Researcher: The target is the HTH-type transcriptional regulator mcbR from Eubacteriales.

Target sequence: MVLNTALNASAEKSKKQLVYDYLKEQIITNELPPGTLLVERQLCTMLDASRTPIREAIQQLVSENLVTSIPTKGCFVSEVRYEDIAQLYDVREYLEKLAGKLCSQNILPAQLQNLRELAITMTQKLQEGDLDTFYETDTEFHLNLIRYSRNTFLIGSYESLYPQILRITYLIHSVPSGLSEADCYHLKIVDALEHHDPQDAEYQIGEHIRICKANYLKLFAPNLY

Starting minibinder sequence: MSREGARREMRRRIRMRIRRFQRFMRSFAASANAPGADPGDREFAAKLYRATAEIVRRLERLL

Co-folded model of the target and the binder:
């Protein structure tokens, strides 16, 4: 709600914002893979747009680390390396732990019920093999946990990492091992929040994220060990 | 290992990408039809809708 108020419902977007959205979605979904060179002239021609909105969109993607600007060589879709995943998940873990602690103290009953319903849905969709719905529901669970903390700096920090977190799911070519093990922590997190237990909330979140991290790292660099 | 298992997972991943692009296309369609928008901006959003639709069609051919 905060980002798209009633004033911007069906609101016009600038050409820069439209270009940004178009490129960002392709980066997130791996349609533009890591290492792809973004050539401004080619984008201008393909999209029939002037250089200004193209350049501004690319610069916004650089500021979000989805694109890397290499002096004299150009702008490339950022790599997602084994180390980047590890570092990203370290930060994710502590942001979500803080959210859990705050939610354990101040979550509203309707918010808690929403998280519980999402956790139940995730387990059901995983058992059905509906991974699309599983990942969408997982994303909503974790974003809502952050948002229900009502800490605006925490929310902003997490949302800046979110495109990278989502990218990881589109870069893998197989289902991570241990997905059921990681999933079982969603209800444990909700139970900790219901009991107003900040230490248990932090513990369950930490175990959940640690398992997710380990599972994704295996897919990106299994032969390093 | 299982070739059929690997093909099934690859198709599932392609369907995930298609669904996400289709939702995103609806956002471009909304921008293309925004009542107060400048006609040039609406036309540009419609162009991006069509470009994204072409991505979807390419992905569909991989299924």
């Amino acid at each position: 709600m905060v980002l798209n108020t009633a004033l911007n419902a069906s609101a016009e977007k600038s050409k820069k914002q439209l270009v940004y959205d178009y490129l960002k979605e392709q980066i997130i979904t791996n349609e533009l893979p890591p290492g792809t060179l973004l050539v401004e002239r080619q984008l201008c021609t393909m999209l029939d747009a002037s250089r200004t909105p193209i350049r501004e969109a690319i610069q916004q993607l650089v500021s979000e680390n989805l694109v890397t600007s290499i002096p004299t060589k150009g702008c490339f879709v950022s790599e997602v390396r084994y180390e980047d995943i590890a570092q990203l998940y370290d930060v994710r873990e502590y942001l979500e732990k803080l959210a859990g602690k705050l939610c354990s103290q101040n979550i509203l009953p309707a918010q808690l019920q929403n998280l519980r319903e999402l956790a139940i849905t995730m387990t059901q969709k995983l058992q059905e093999g509906d991974l699309d719905t599983f990942y969408e529901t997982d994303t909503e669970f974790h974003l809502n946990l952050i948002r229900y903390s009502r800490n605006t700096f925490l929310i902003g920090s997490y949302e800046s990492l979110y495109p990278q977190i989502l990218r990881i799911t589109y870069l893998i070519h197989s289902v991570p091992s241990g997905l059921s093990e990681a999933d079982c922590y969603h209800l444990k997190i909700v139970d900790a929040l219901e009991h107003h237990d900040p230490q248990d909330a932090e513990y369950q979140i930490g175990e959940h994220i640690r398992i997710c991290k380990a599972n994704y790292l295996k897919l990106f660099a299994p032969n390093l060990y | 290992m299982s070739r059929e298992g690997a093909r099934r997972e690859m198709r599932r991943r392609i369907r995930m990408r298609i669904r996400r692009f289709q939702r995103f296309m609806r956002s471009f369609a909304a921008s293309a039809n925004a009542p107060g928008a400048d006609p040039g901006d609406r036309e540009f959003a419609a162009k991006l809708y069509r470009a994204t639709a072409e991505i979807v069609r390419r992905l569909e051919r991989l299924l």

Modeller: Every structure and every verdict on binding here comes from computation, not measurement.

Researcher: What does E9R do in the binder's first helix?

Modeller: Predicted affinity falls, so the starting design remains the baseline. Binder E9 lies against target S174 and V175. The mutant cannot be placed reliably on the target, which leaves the cost of reversing this charge unexplained.

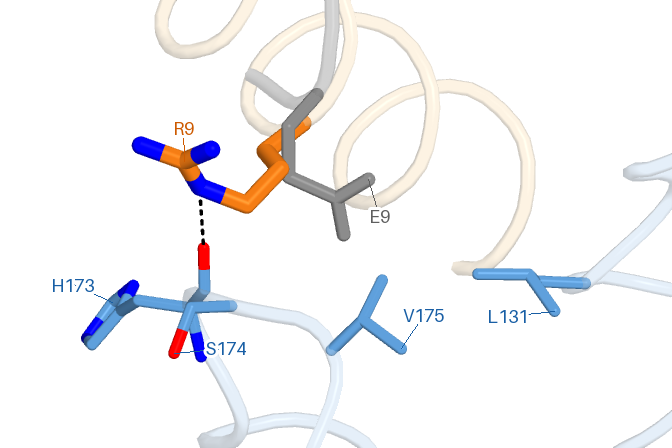
E9R near target S174 and V175, with the old side chain gray, the new one orange and target residues blue. The close-ups each come from a single predicted structure, whose polar contacts are dashed; the text follows the consensus of the predictions, so the two can differ.

Researcher: And F21W, further along that helix?

Modeller: It is predicted to impair binding and is dropped. Binder F21 nestles among target E25, Q26, T29 and E31. Tryptophan may be too bulky for that space, though its position is too uncertain to tell.

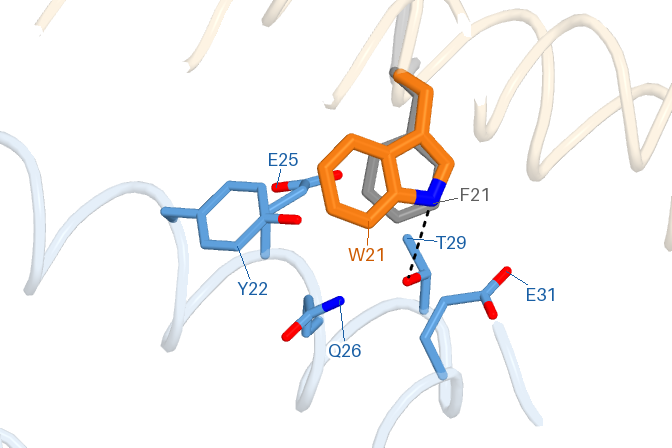
F21W with target Y22, E25, Q26, T29 and E31.

Researcher: How does R13V fare?

Modeller: Predicted affinity holds about level, and the baseline stays. Binder R13, in the first helix, hydrogen-bonds to the backbone of target T169 and touches I172. Valine meets target S174 instead, while binder R12 and M16 gain contacts with target H173, which may compensate.

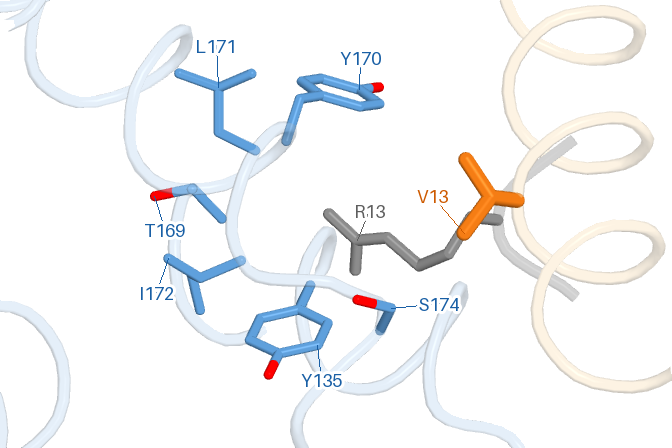
R13V beside target T169, Y170, I172 and S174.

Researcher: What about F24L, also in the first helix?

Modeller: The modelled interaction gets much stronger, and this mutant becomes the baseline. Leucine keeps the phenylalanine's contacts with target D21 and E25 but gives up Y22. Elsewhere, binder R17 settles against target T29. A smaller side chain may let the helix seat better, although the contacts alone hardly explain so large a gain.

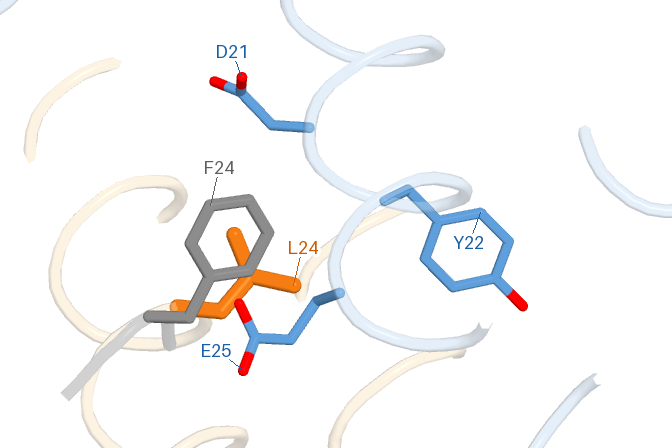
F24L with target D21, Y22 and E25.

Researcher: What happens with F21V/S31D?

Modeller: Predicted affinity falls sharply, so neither substitution is kept. Valine only grazes target E25 and T29, losing the ring's contacts with Q26 and E31. Late in the first helix, aspartate trades the serine's hydrogen bond to the target A11 backbone for a salt bridge with target K13. Lost ring packing is a plausible cause, but this mutant does not separate the two effects.

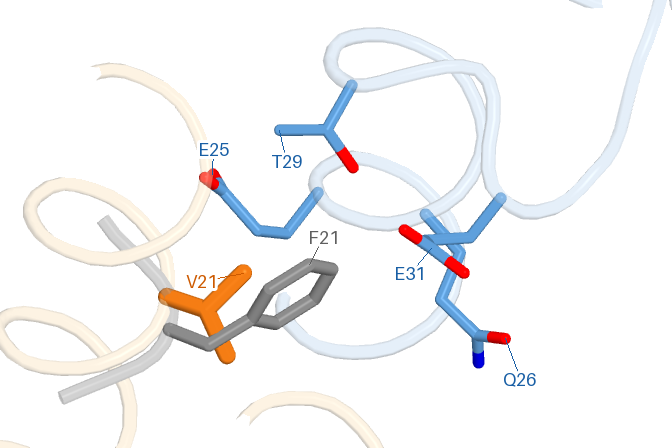
F21V facing target E25, Q26, T29 and E31.

Researcher: And R20A in the first helix?

Modeller: The modelled interface improves, and R20A joins F24L in the baseline. Binder R20 forms a salt bridge with target E25 and a hydrogen bond to Y170, whereas alanine merely brushes that surface. Farther away, binder A34 and A37 gain contact with target E12, and binder A45 with target L18. Perhaps accommodating the long arginine costs more than its polar bonds repay.

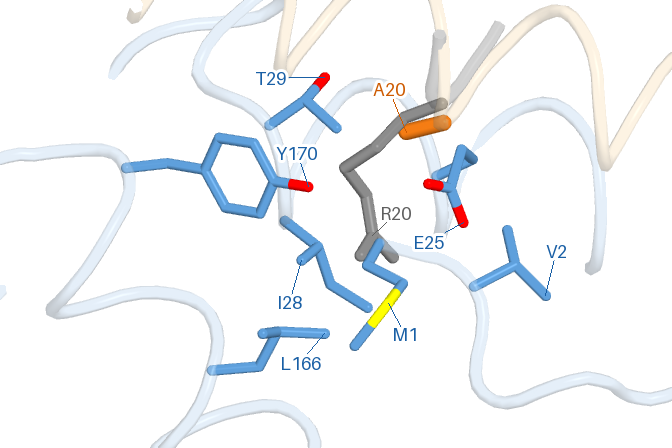
R20A near target M1, E25, T29 and Y170.

Researcher: What does A51L do in the second helix?

Modeller: Predicted binding is essentially unchanged, so alanine stays. Either side chain touches target Y22, and with leucine present, binder L48 loses contact with target L47. The added hydrophobic bulk finds no new partner.

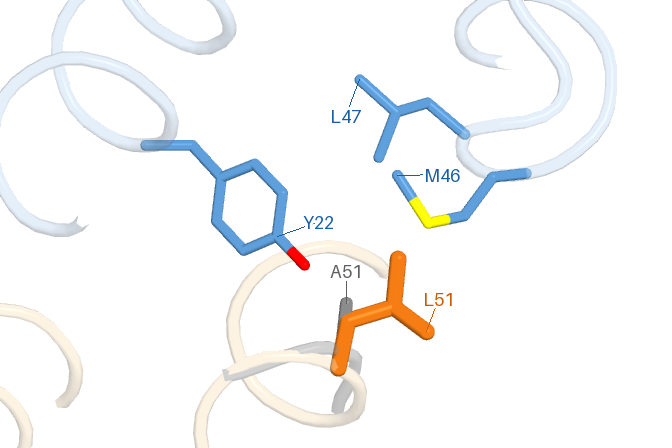
A51L beside target Y22, M46 and L47.

Researcher: How about F21L?

Modeller: The modelled interface deteriorates markedly, and the baseline keeps F21. Of the ring's target partners, E25, Q26, T29 and E31, leucine retains only E31. The salt bridge from binder R58 to target E31 also disappears. Alongside the tryptophan and valine mutants, this suggests that the site needs phenylalanine's particular size and flat shape, beyond simple hydrophobicity.

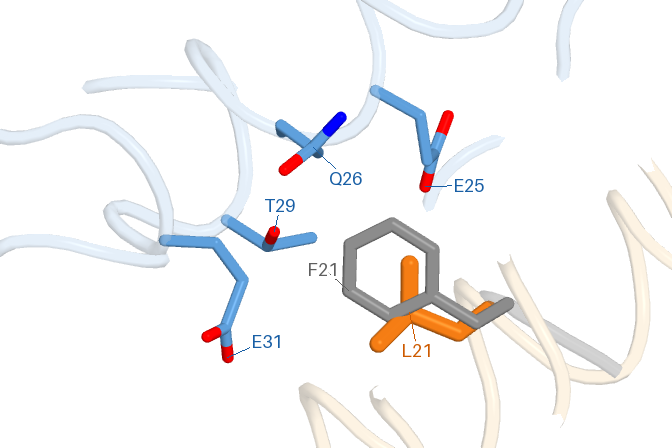
F21L among target E25, Q26, T29 and E31.

Researcher: What comes of R12A/R13Y?

Modeller: Predicted affinity rises, and both substitutions enter the baseline. Alanine stays against target L131 and D132, without the arginine's salt bridge to D132. Tyrosine replaces hydrogen bonds to the backbone of target T169, I172 and S174 with packing against Y170, H173 and S174. Binder M1 and A6 also reach target P176. An aromatic ring may suit these aromatic neighbours, but the credit belongs to the pair.

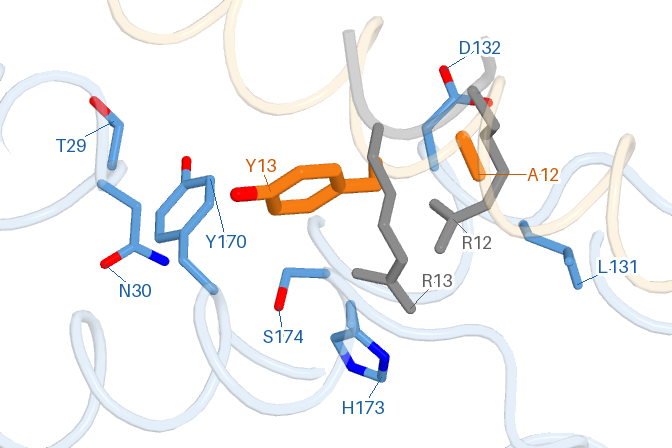
R12A/R13Y with target L131, D132, Y170, H173 and S174.

Researcher: And R17K/A37V?

Modeller: The modelled interaction is about as strong as before, and the baseline stands. In the first helix, lysine preserves the arginine's salt bridge to target E31 and hydrogen bond to the T29 backbone, so either positive side chain seems to serve. In the binder's loop, valine loses the alanine's contact with target E12, and nearby contacts with target A11 lapse, at no evident net cost.

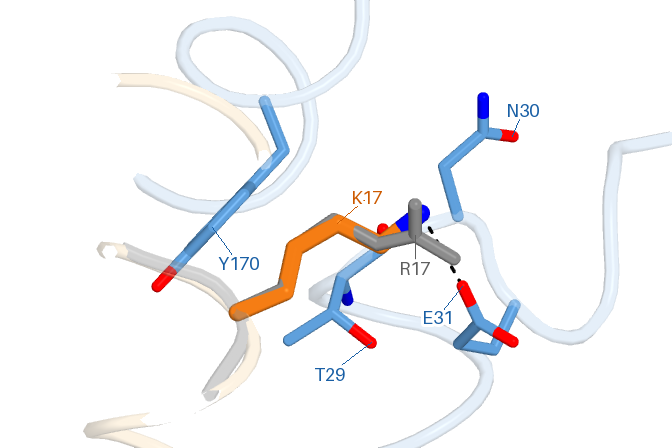
R17K near target T29, N30, E31 and Y170.

Researcher: What does A6I/F28R do?

Modeller: It is predicted to impair binding severely and is discarded. In the baseline's first helix, A6 touches target P176, while F28 lies across target L18, D21 and Y22. Putting a charge on that largely hydrophobic patch could be costly, but the mutant has no dependable modelled position, and isoleucine could also contribute.

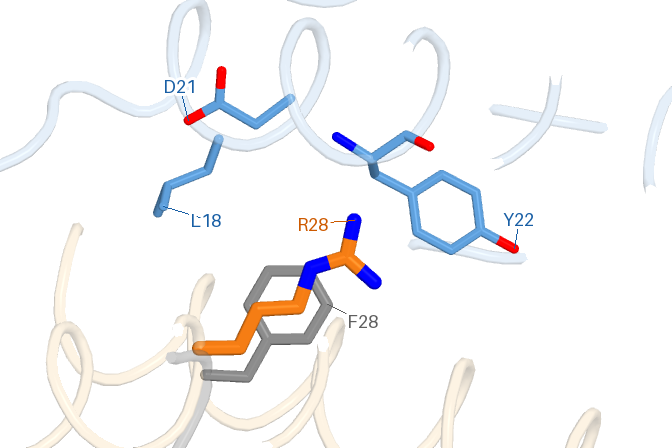
F28R with target L18, D21 and Y22.

Researcher: How does F44L fare in the second helix?

Modeller: Predicted affinity scarcely moves, so F44 remains. The ring reaches target K15, L18, V19, L47 and A49, while leucine reaches only K15 and L18. A new salt bridge between binder D38 and target K15 may offset the lost packing.

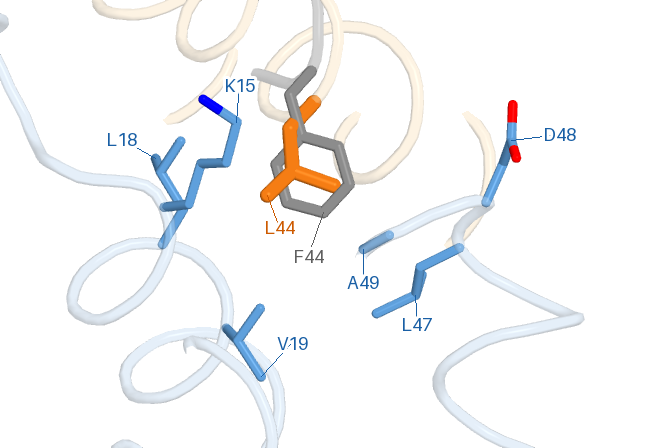
F44L among target K15, L18, V19, L47 and A49.

Researcher: What about R23V/I55N, one substitution in each helix?

Modeller: The modelled interface neither improves nor deteriorates appreciably, and the pair is left out. Valine gives up the arginine's salt bridge to target E136. Asparagine swaps the isoleucine's packing against target Q26 and E31 for a hydrogen bond to Q26. Neither original interaction appears essential in this combination.

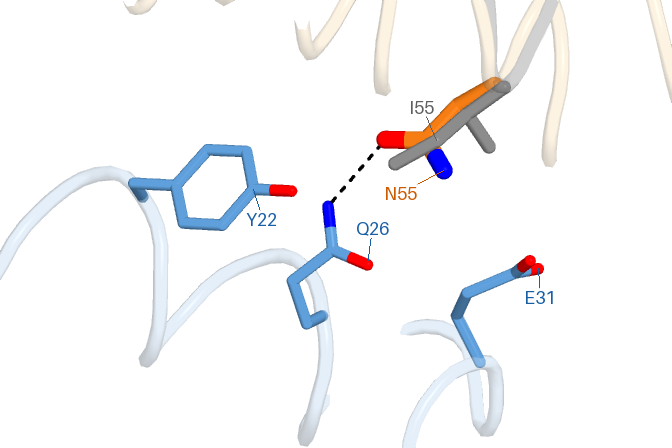
I55N beside target Y22, Q26 and E31.

Researcher: And A51L, now that the baseline carries R12A/R13Y?

Modeller: Predicted binding again stays about the same, and alanine is retained. Leucine still meets only target Y22. Binder K47 gains contact with target L47, while binder D41 loses its salt bridge to target K15. Extra bulk seems tolerated but unrewarded in both backgrounds.

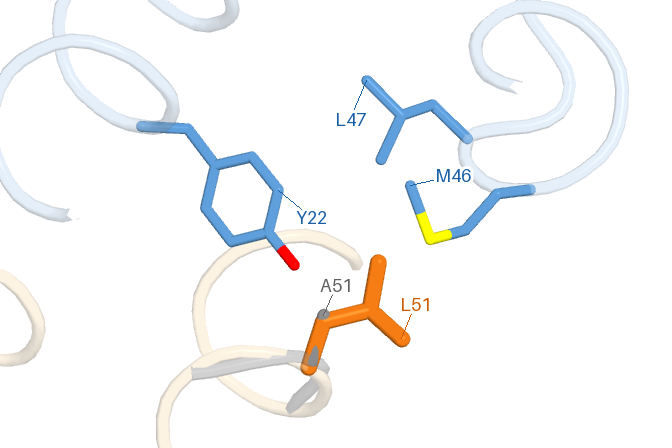
A51L with target Y22, M46 and L47.

Researcher: What happens with L24Q/P35D?

Modeller: There is little change in predicted affinity, so the baseline holds. Glutamine touches target E25 as leucine does, and hydrogen-bonds to the backbone of target D21. Binder loop position 35 makes no lasting target contact as either proline or aspartate. This fits the idea that size matters more than hydrophobicity at binder position 24.

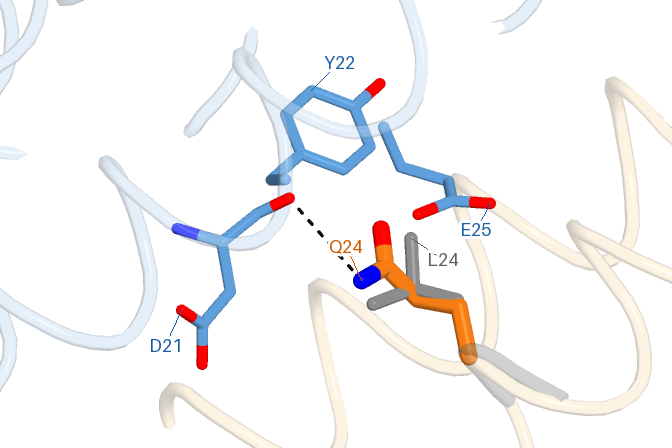
L24Q near target D21, Y22 and E25.

Researcher: How about Y13T/L48W?

Modeller: The modelled interaction gets far weaker, and neither substitution carries forward. Binder Y13 rests against target Y170, H173 and S174, and binder L48, in the second helix, sits among target L18, Y22 and L47. The mutant's placement is unreliable, so crowding by tryptophan and loss of the tyrosine ring both remain possible causes.

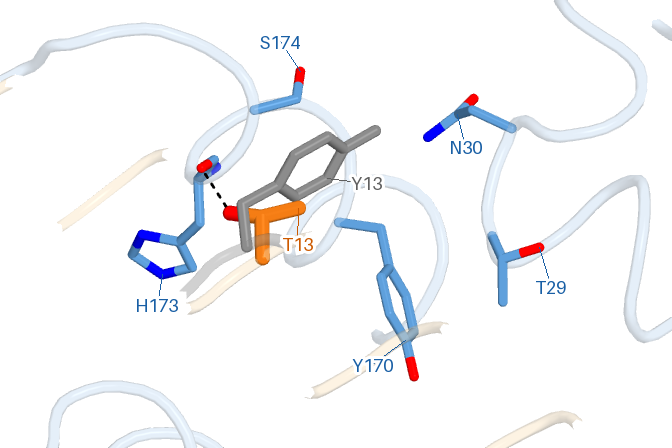
Y13T facing target Y170, H173 and S174.

Researcher: What does K47Q do in the second helix?

Modeller: It leaves predicted affinity about where it is, and lysine stays. The salt bridge to target D48 gives way to a hydrogen bond with the target L47 backbone, suggesting that a neutral polar side chain can serve here too.

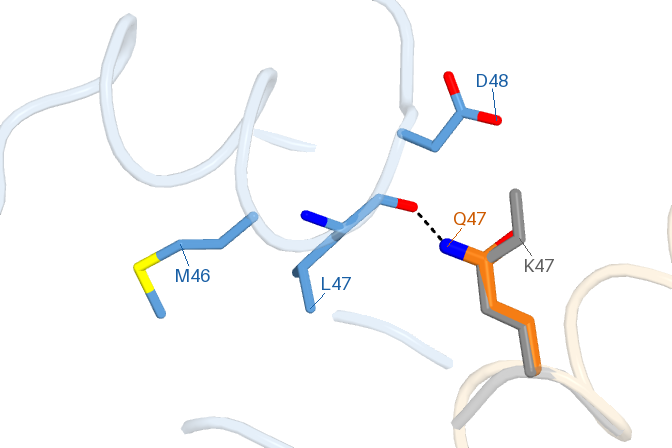
K47Q beside target M46, L47 and D48.

Researcher: Which design ranks best overall?

Modeller: The R12A/R13Y/R20A/F24L mutant, whose predicted affinity is far above the starting design's and whose interface is modelled with confidence.

Its sequence: MSREGARREMRAYIRMRIRAFQRLMRSFAASANAPGADPGDREFAAKLYRATAEIVRRLERLL

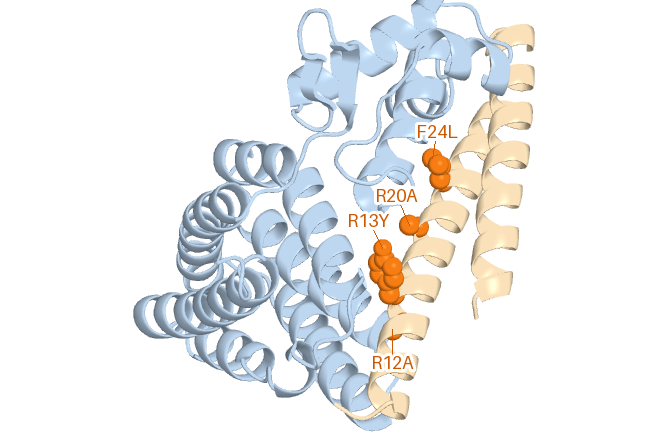
The whole final complex, with the target pale blue, the binder pale orange and side chains that differ from the start as orange spheres.

Researcher: So what does this target want from a binder?

Modeller: The predictions favor closely fitted packing. The clearest requirement is phenylalanine at binder position 21, against target E25, Q26, T29 and E31. Nearby on the binder, they favor alanine over arginine at 20 and leucine over phenylalanine at 24, where glutamine also appears acceptable. Binder A12 and Y13 are favored together, with the tyrosine beside target Y170 and H173.

Binder F28 and L48 cover the hydrophobic patch around target L18 and Y22 and look worth preserving, though that evidence comes from paired substitutions. Arginine or lysine at binder position 17 maintains the salt bridge to target E31, while binder positions 23, 35, 37, 44, 47, 51 and 55 tolerate the changes tried.

The predictions argue against making binder F21 larger or smaller, against E9R, and against A6I/F28R and Y13T/L48W. They also suggest that a salt bridge need not be kept for its own sake, since several disappear here with no net loss of predicted affinity.